Interviewer: What is the target, and where does the binder sit?

Designer: It is a eukaryotic Par3/HAL N-terminal domain-containing protein, possibly just one domain of it. A 93-residue minibinder covers a target helix and the following loop, and pairs with a strand near the target's C-terminus. All structures here are modelled, so every effect on binding is a prediction rather than a measurement.

Interviewer: The target sequence is: MKINVHLKEKTFSVSCGSGEQRVIWLAHVALARYDNNFGLELGVPKGLKTDDGEALDPEGIIHEVLEDGQHVWVVLKGFEVNPIKVSNN

The starting binder is: SGGLEPLSEAEKKELERIVQHIAQRIKSIYPDAEIEAEIDKYGNAVISVKSKEKLDLEFYLQTLKKNFERVELIYENGGRTVRIKIRKKPKSQ

Predicted starting complex, target first:
């Protein structure tokens, strides 16, 4: 199945197979494709919404809550300030 | 020599910033995942993700290959652990 993911001015057709991924996974695919820099300037997504403005559960399973060819819109959250543990060698 | 040079402090900070963003985005997809990263002085980084559920991070592969060298995604533990290996590209290449 394919989902049409809107991120700012761009729309991406995202193939998700049988749709076993979480809904928020779609936003991250769009961010990775947004530009040659992983969409780093856009920060972390909050979630996705439908065309009528209904917020989707980010942890929902794609095939359970979305239909093939459906359109969704990324909602951006901004940057997180809680760093992940990084070891320098 | 092989052309291998240690990163400058500025290059190391930039790589750490990018690794932090990638790790934070993975945490956004899989909030219960445990994520750690290691960076060496030559610009090799490993992001290790451990989750209770199967991880689907393959969509990063092509984007990472545009920006880094030696990109690998290694899935273990039935897909519940992934190691993401990248290396910062030399500026002169």
């Amino acid at each position: 199945m394919k989902i049409n993911v809107h991120l700012k001015e761009k729309t991406f057709s995202v193939s998700c197979g049988s749709g076993e991924q979480r809904v928020i996974w779609l936003a991250h695919v769009a961010l990775a494709r947004y530009d040659n820099n992983f969409g780093l300037e856009l920060g972390v997504p909050k979630g996705l919404k439908t065309d009528d403005g209904e917020a989707l559960d980010p942890e929902g399973i794609i095939h359970e809550v979305l239909e093939d060819g459906q359109h969704v819109w990324v909602v951006l959250k901004g940057f997180e300030v809680n760093p992940i543990k990084v070891s320098n060698n | 020599s092989g052309g291998l040079e240690p990163l400058s402090e500025a290059e190391k900070k930039e790589l750490e910033r990018i690794v932090q963003h990638i790790a934070q985005r993975i945490k956004s997809i899989y909030p219960d995942a445990e994520i750690e990263a290691e960076i060496d002085k030559y610009g090799n980084a490993v992001i290790s993700v451990k989750s209770k559920e199967k991880l689907d991070l393959e969509f990063y592969l092509q984007t990472l290959k545009k920006n880094f060298e030696r990109v690998e995604l290694i899935y273990e533990n039935g897909g519940r652990t992934v190691r993401i290996k990248i290396r910062k590209k030399p500026k002169s290449q």

Each design changes the parent, the best binder so far. Is Gln20Tyr likely to gain or lose affinity?

Designer: Likely neither; predicted affinity holds. In the binder's first helix, Gln20 lies against target Pro83, Ile84 and Val86 and hydrogen-bonds to the Ile84 backbone. Tyrosine keeps only the Ile84 packing, so its broad ring may make up for the rest.

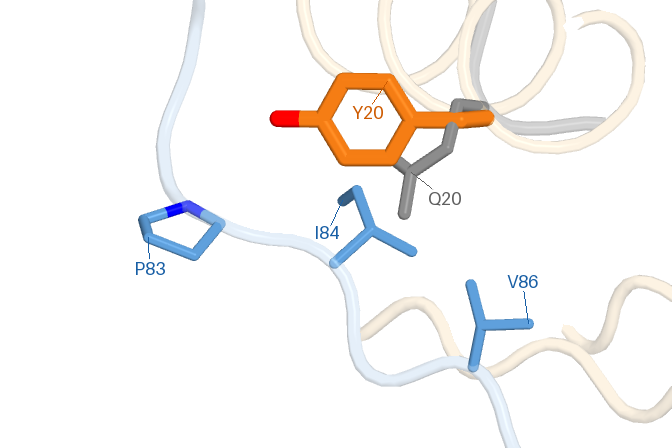
Gln20Tyr, with the old side chain gray, the new one orange, and target Pro83, Ile84 and Val86 blue. The close-ups each come from a single predicted structure, whose polar contacts are dashed; the discussion ignores those that don't recur across predictions.

Interviewer: Up, down or flat: binding after Pro31Gln?

Designer: Sharply down, in the prediction. This loop proline only grazes target Arg22 and Glu59, yet the variant has no reliable placement. Those contacts don't explain the loss; perhaps proline's rigidity shapes the loop.

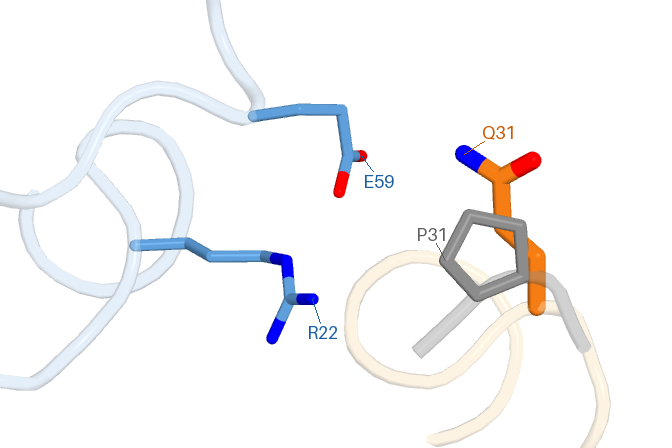
Pro31Gln with target Arg22 and Glu59.

Interviewer: What does Ile29Val do to binding?

Designer: It greatly weakens predicted binding. Ile29, in the first helix, rests against target Trp25 and His28. With valine, one carbon smaller, no convincing complex emerges, which suggests those rings need isoleucine's full reach.

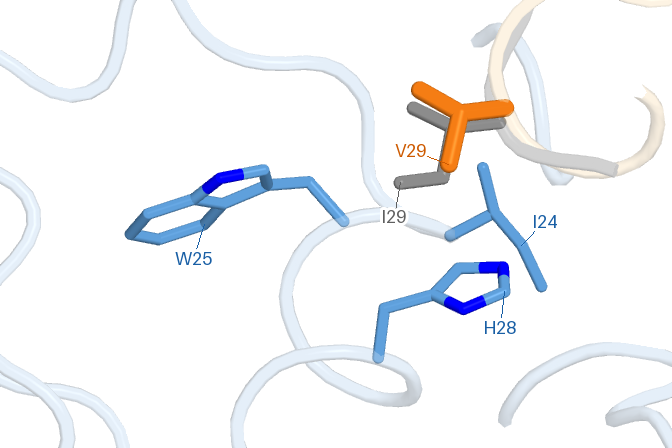
Ile29Val with target Ile24, Trp25 and His28.

Interviewer: Is Phe68His likely to gain or lose affinity?

Designer: Neither is expected. This loop phenylalanine touches target Phe38, whereas the more polar histidine makes no lasting contact. Binder Asn67 also leaves Phe38, while binder Glu38 meets target Ser87. The phenyl ring seems dispensable.

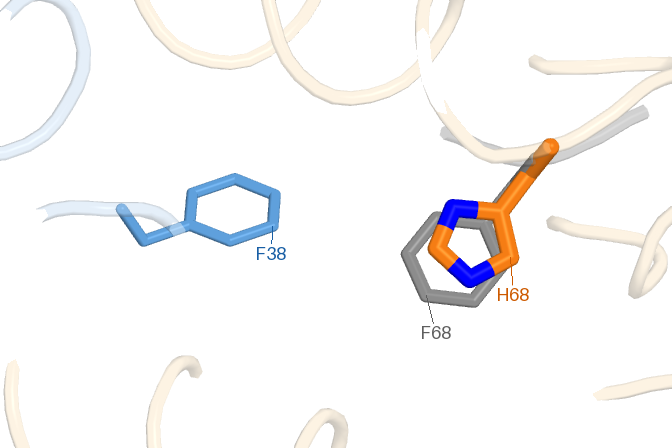
Phe68His with target Phe38.

Interviewer: Up, down or flat after Lys66Glu?

Designer: Predicted binding goes down. Lys66, in the second helix, brushes target Asn36. Glutamate makes no stable contact, and binder Gln24 loses its hydrogen bond to the backbone of target Asn82. The reversed charge or shorter reach may shift how the binder sits.

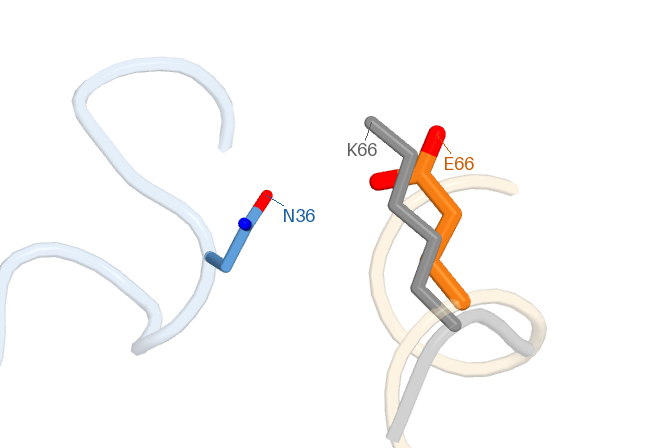
Lys66Glu with target Asn36.

Interviewer: What does Ile35Phe do?

Designer: It weakens modelled binding severely. Ile35, on the binder's first strand, nestles against target Ile84, and with phenylalanine the binding arrangement becomes uncertain. Both are hydrophobic, so the ring's bulk or shape is the likely problem.

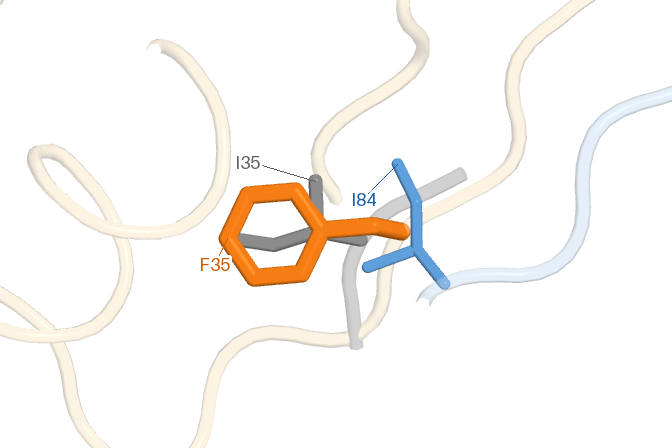
Ile35Phe with target Ile84.

Interviewer: Would Gln24Glu gain or lose affinity?

Designer: Computed affinity stays about level. At this first-helix position, both side chains hydrogen-bond to the backbone of target Asn82. Their similar shapes presumably preserve the contact despite the added charge.

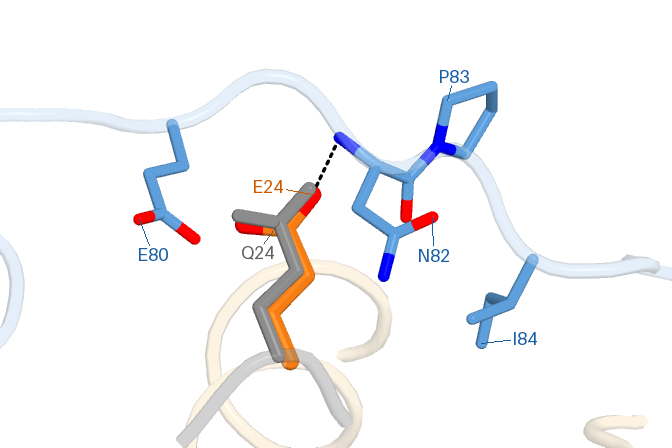
Gln24Glu with target Glu80, Asn82, Pro83 and Ile84.

Interviewer: Is binding up, down or flat with Arg25Gln?

Designer: Up, by a large predicted margin. From the first helix, Arg25 lies against target His28, Leu31 and Leu40 and hydrogen-bonds to the target backbone at Phe38, Gly39 and Gly43. Glutamine keeps just the His28 contact and the Phe38 bond.

The gains come elsewhere on that helix. Binder Arg17 forms a salt bridge with target Glu41, binder Ile18 meets target Phe38, and binder His21 bonds to the Phe38 backbone. A shorter, neutral side chain may let the helix settle better against the target loop. This design becomes the parent.

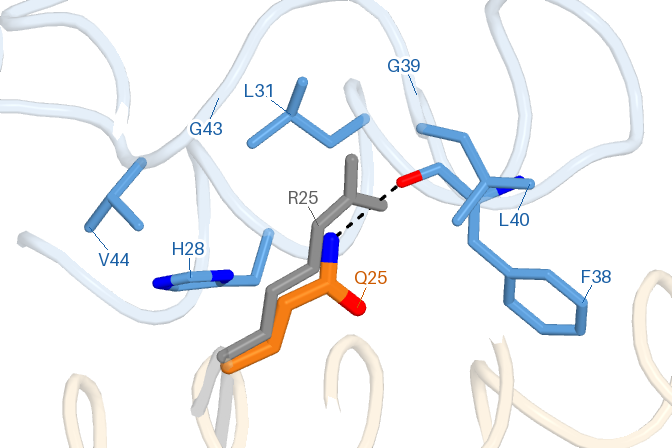
Arg25Gln with target His28, Leu31, Phe38, Gly39, Leu40 and Gly43.

Interviewer: What does His21Phe do to binding?

Designer: Nothing notable is predicted. Histidine touches target Phe38 and Leu40 besides making that backbone bond. Phenylalanine loses the bond but extends the packing to target Gly39, Gly43 and Phe79, while binder Glu16 bonds to target Asn88. The trade appears even.

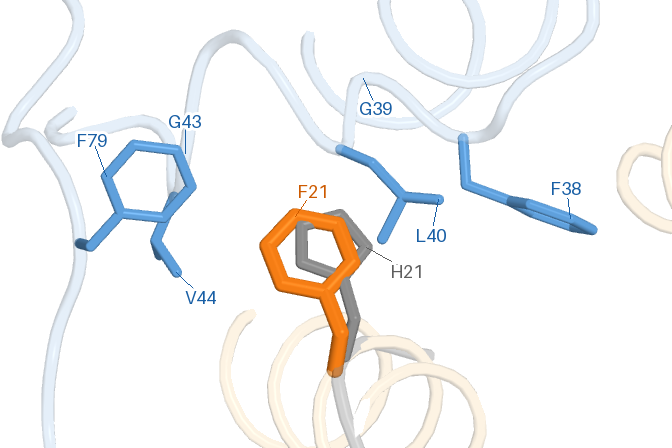
His21Phe with target Phe38, Gly39, Leu40, Gly43 and Phe79.

Interviewer: Is Glu38Arg likely to gain or lose affinity?

Designer: Affinity is expected to hold. On the binder's first strand, either residue only skims target Ser87, which may be why charge matters little here. Binder Glu16 gains a hydrogen bond to target Asn88, without evident benefit.

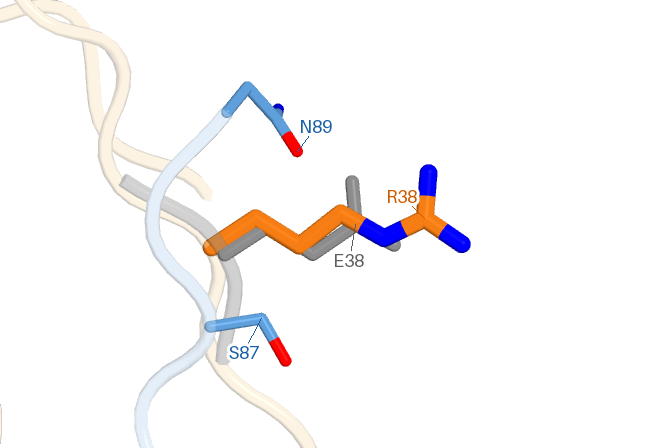
Glu38Arg with target Ser87 and Asn89.

Interviewer: Up, down or flat after Phe59Ser?

Designer: Far down, as modelled. Phe59 extends from the second helix onto target Trp25, His28, Val29 and Ala32. With serine, the binder finds no dependable position. A small polar group probably cannot cover this largely hydrophobic patch.

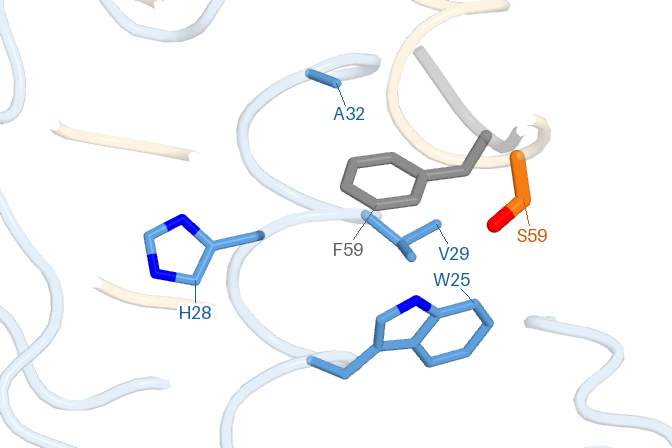
Phe59Ser laid onto the parent's pose, with target Trp25, His28, Val29 and Ala32.

Interviewer: How does Asp40His affect binding?

Designer: Predicted binding holds steady. Asp40, on the first strand, scarcely reaches target Asn89. Histidine makes fuller contact, but packing at the very end of the target chain seems to add little.

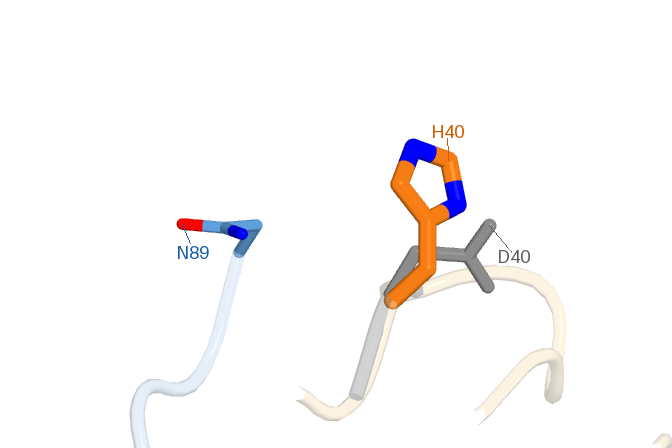
Asp40His with target Asn89.

Interviewer: Would Asp40Leu gain or lose affinity?

Designer: Neither, by prediction. Leucine, like aspartate, only brushes target Asn89, while binder Glu38 gains a hydrogen bond to that residue. Binder position 40 apparently has no need for a negative charge.

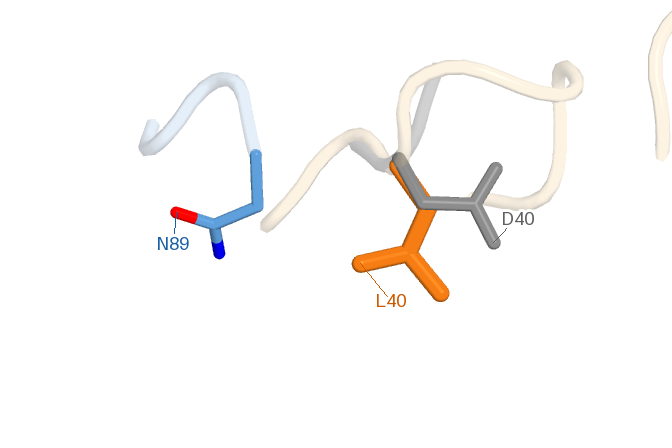
Asp40Leu with target Asn89.

Interviewer: Up, down or flat with Phe59Leu?

Designer: Computed binding drops steeply. Phenylalanine spans target Trp25, His28, Val29 and Ala32, whereas leucine yields no trustworthy complex. Taken with serine, this suggests that the patch needs a broad, flat ring as well as hydrophobicity.

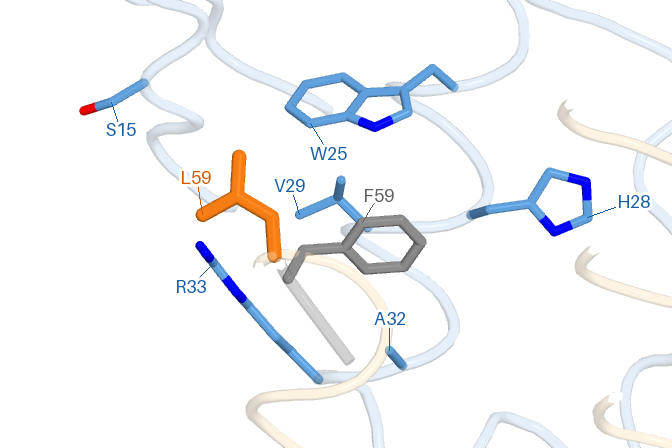
Phe59Leu laid onto the parent's pose, with target Trp25, His28, Val29 and Ala32.

Interviewer: What does Tyr60Ile do?

Designer: It weakens predicted binding. Both residues contact target Phe38 from the second helix, but the salt bridge between binder Arg17 and target Glu41 disappears. A branched side chain may support the target loop differently from a ring.

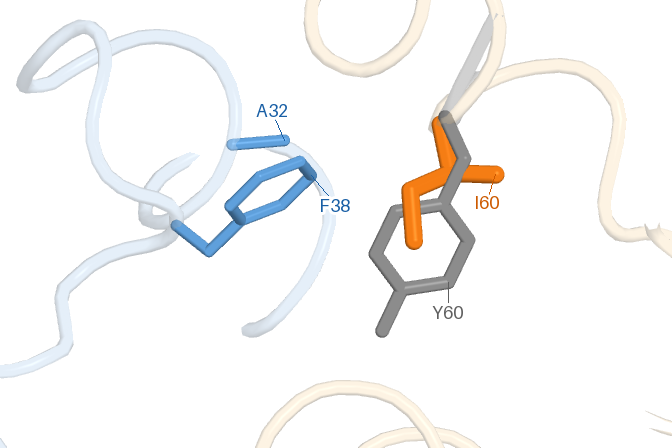
Tyr60Ile with target Ala32 and Phe38.

Interviewer: Is Leu64Met likely to gain or lose affinity?

Designer: It is predicted to gain. Leucine and methionine both meet target Phe38 from the second helix, so the contact differences lie elsewhere. Binder Val19 and Gln20 now touch target Val86, and binder Gln24 touches target Pro83, while Gln20 gives up its packing against target Ile84. Flexible, unbranched methionine may fit around Phe38 in a way that lets the first helix adjust. This change is carried forward into the parent.

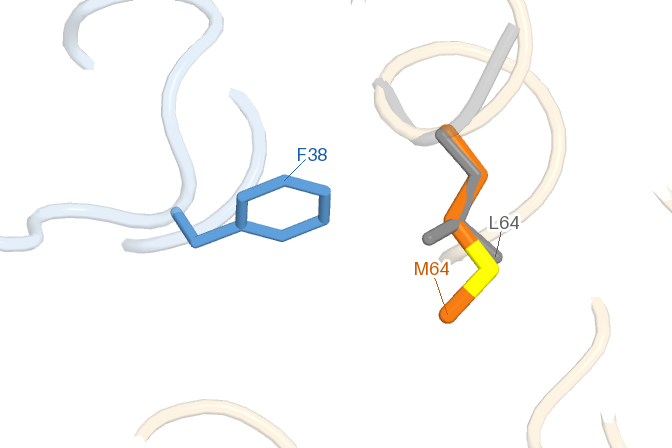
Leu64Met with target Phe38.

Interviewer: Up, down or flat after Glu38Tyr?

Designer: Flat, in the prediction. In this parent, binder Glu38 hydrogen-bonds to target Asn89. Tyrosine instead lies along target Ser87 and Asn89, apparently a fair exchange.

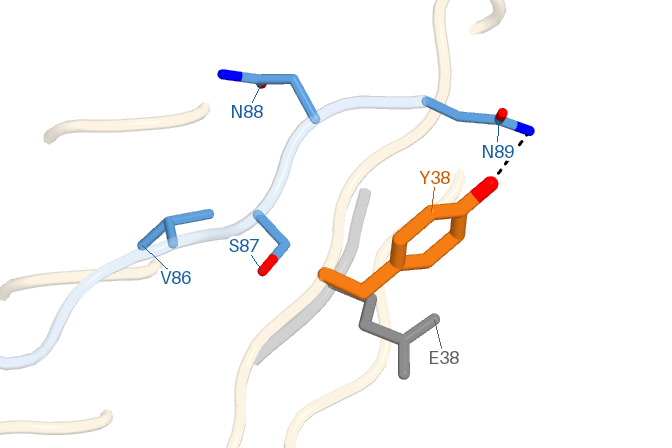
Glu38Tyr with target Val86, Ser87, Asn88 and Asn89.

Interviewer: What does Phe59Leu do in this parent?

Designer: It again weakens predicted binding greatly. The ring's contacts with target Trp25, His28, Val29 and Ala32 give way to an uncertain placement. Binder Met64 does not make up for its loss.

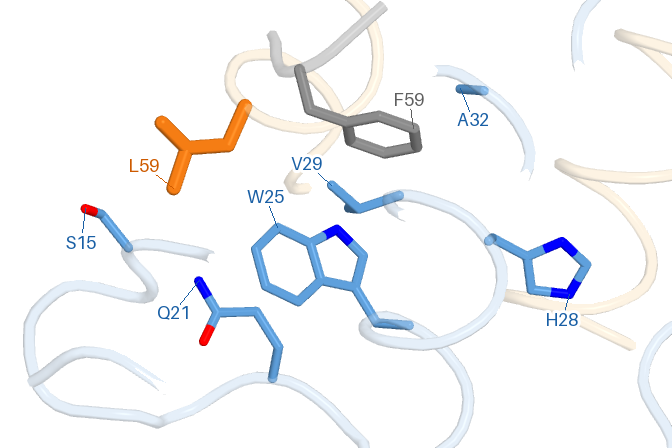
Phe59Leu with target Gln21, Trp25, His28, Val29 and Ala32.

Interviewer: Would Ile18Val gain or lose affinity?

Designer: Modelled affinity is about unchanged. Isoleucine contacts target Phe38, and valine touches both it and target Leu40, while binder Ser28 loses its packing against target His28. This spot seems more forgiving of shortening than binder position 29.

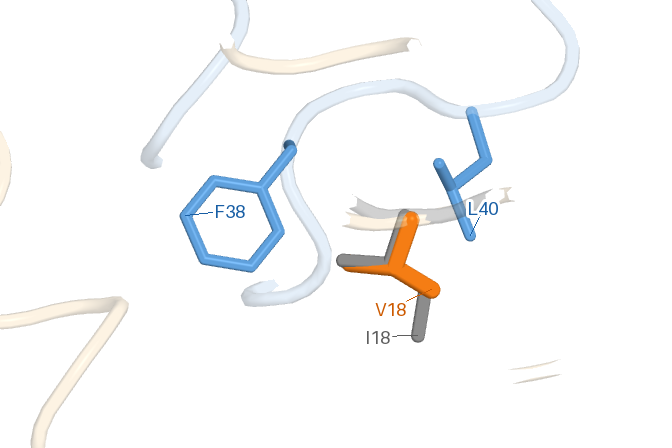
Ile18Val with target Phe38 and Leu40.

Interviewer: Which design is best overall?

Designer: Arg25Gln/Leu64Met, predicted to bind far better than the start, with a confidently modelled interface. Its sequence is: SGGLEPLSEAEKKELERIVQHIAQQIKSIYPDAEIEAEIDKYGNAVISVKSKEKLDLEFYLQTMKKNFERVELIYENGGRTVRIKIRKKPKSQ

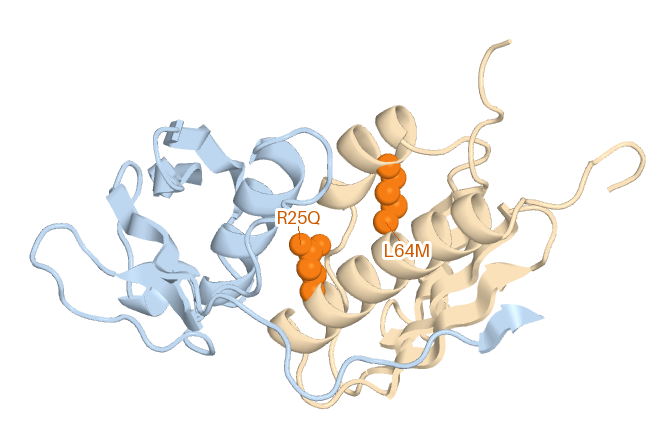
The whole complex, with the target pale blue, the binder pale orange and the Arg25Gln/Leu64Met side chains as orange spheres.

Interviewer: What does this target want from a binder?

Designer: The predictions favor well-fitted hydrophobic contact in three places. On the target helix, around Trp25 and His28, they favor the binder's aromatic Phe59 and full-length Ile29. At the target loop around Phe38, they favor the binder's neutral Gln25, aromatic Tyr60 and flexible Met64. Toward the target's tail, they favor binder Ile35 against Ile84, beside the backbone pairing of binder Ala37 and Ile39 with the target strand.

On the binder, they argue against shrinking positions 29 or 59, putting phenylalanine at 35 or isoleucine at 60, swapping Pro31 for glutamine, or reversing Lys66's charge. Binder positions 18, 20, 21, 24, 38, 40 and 68 accept the substitutions discussed, though with no predicted gain.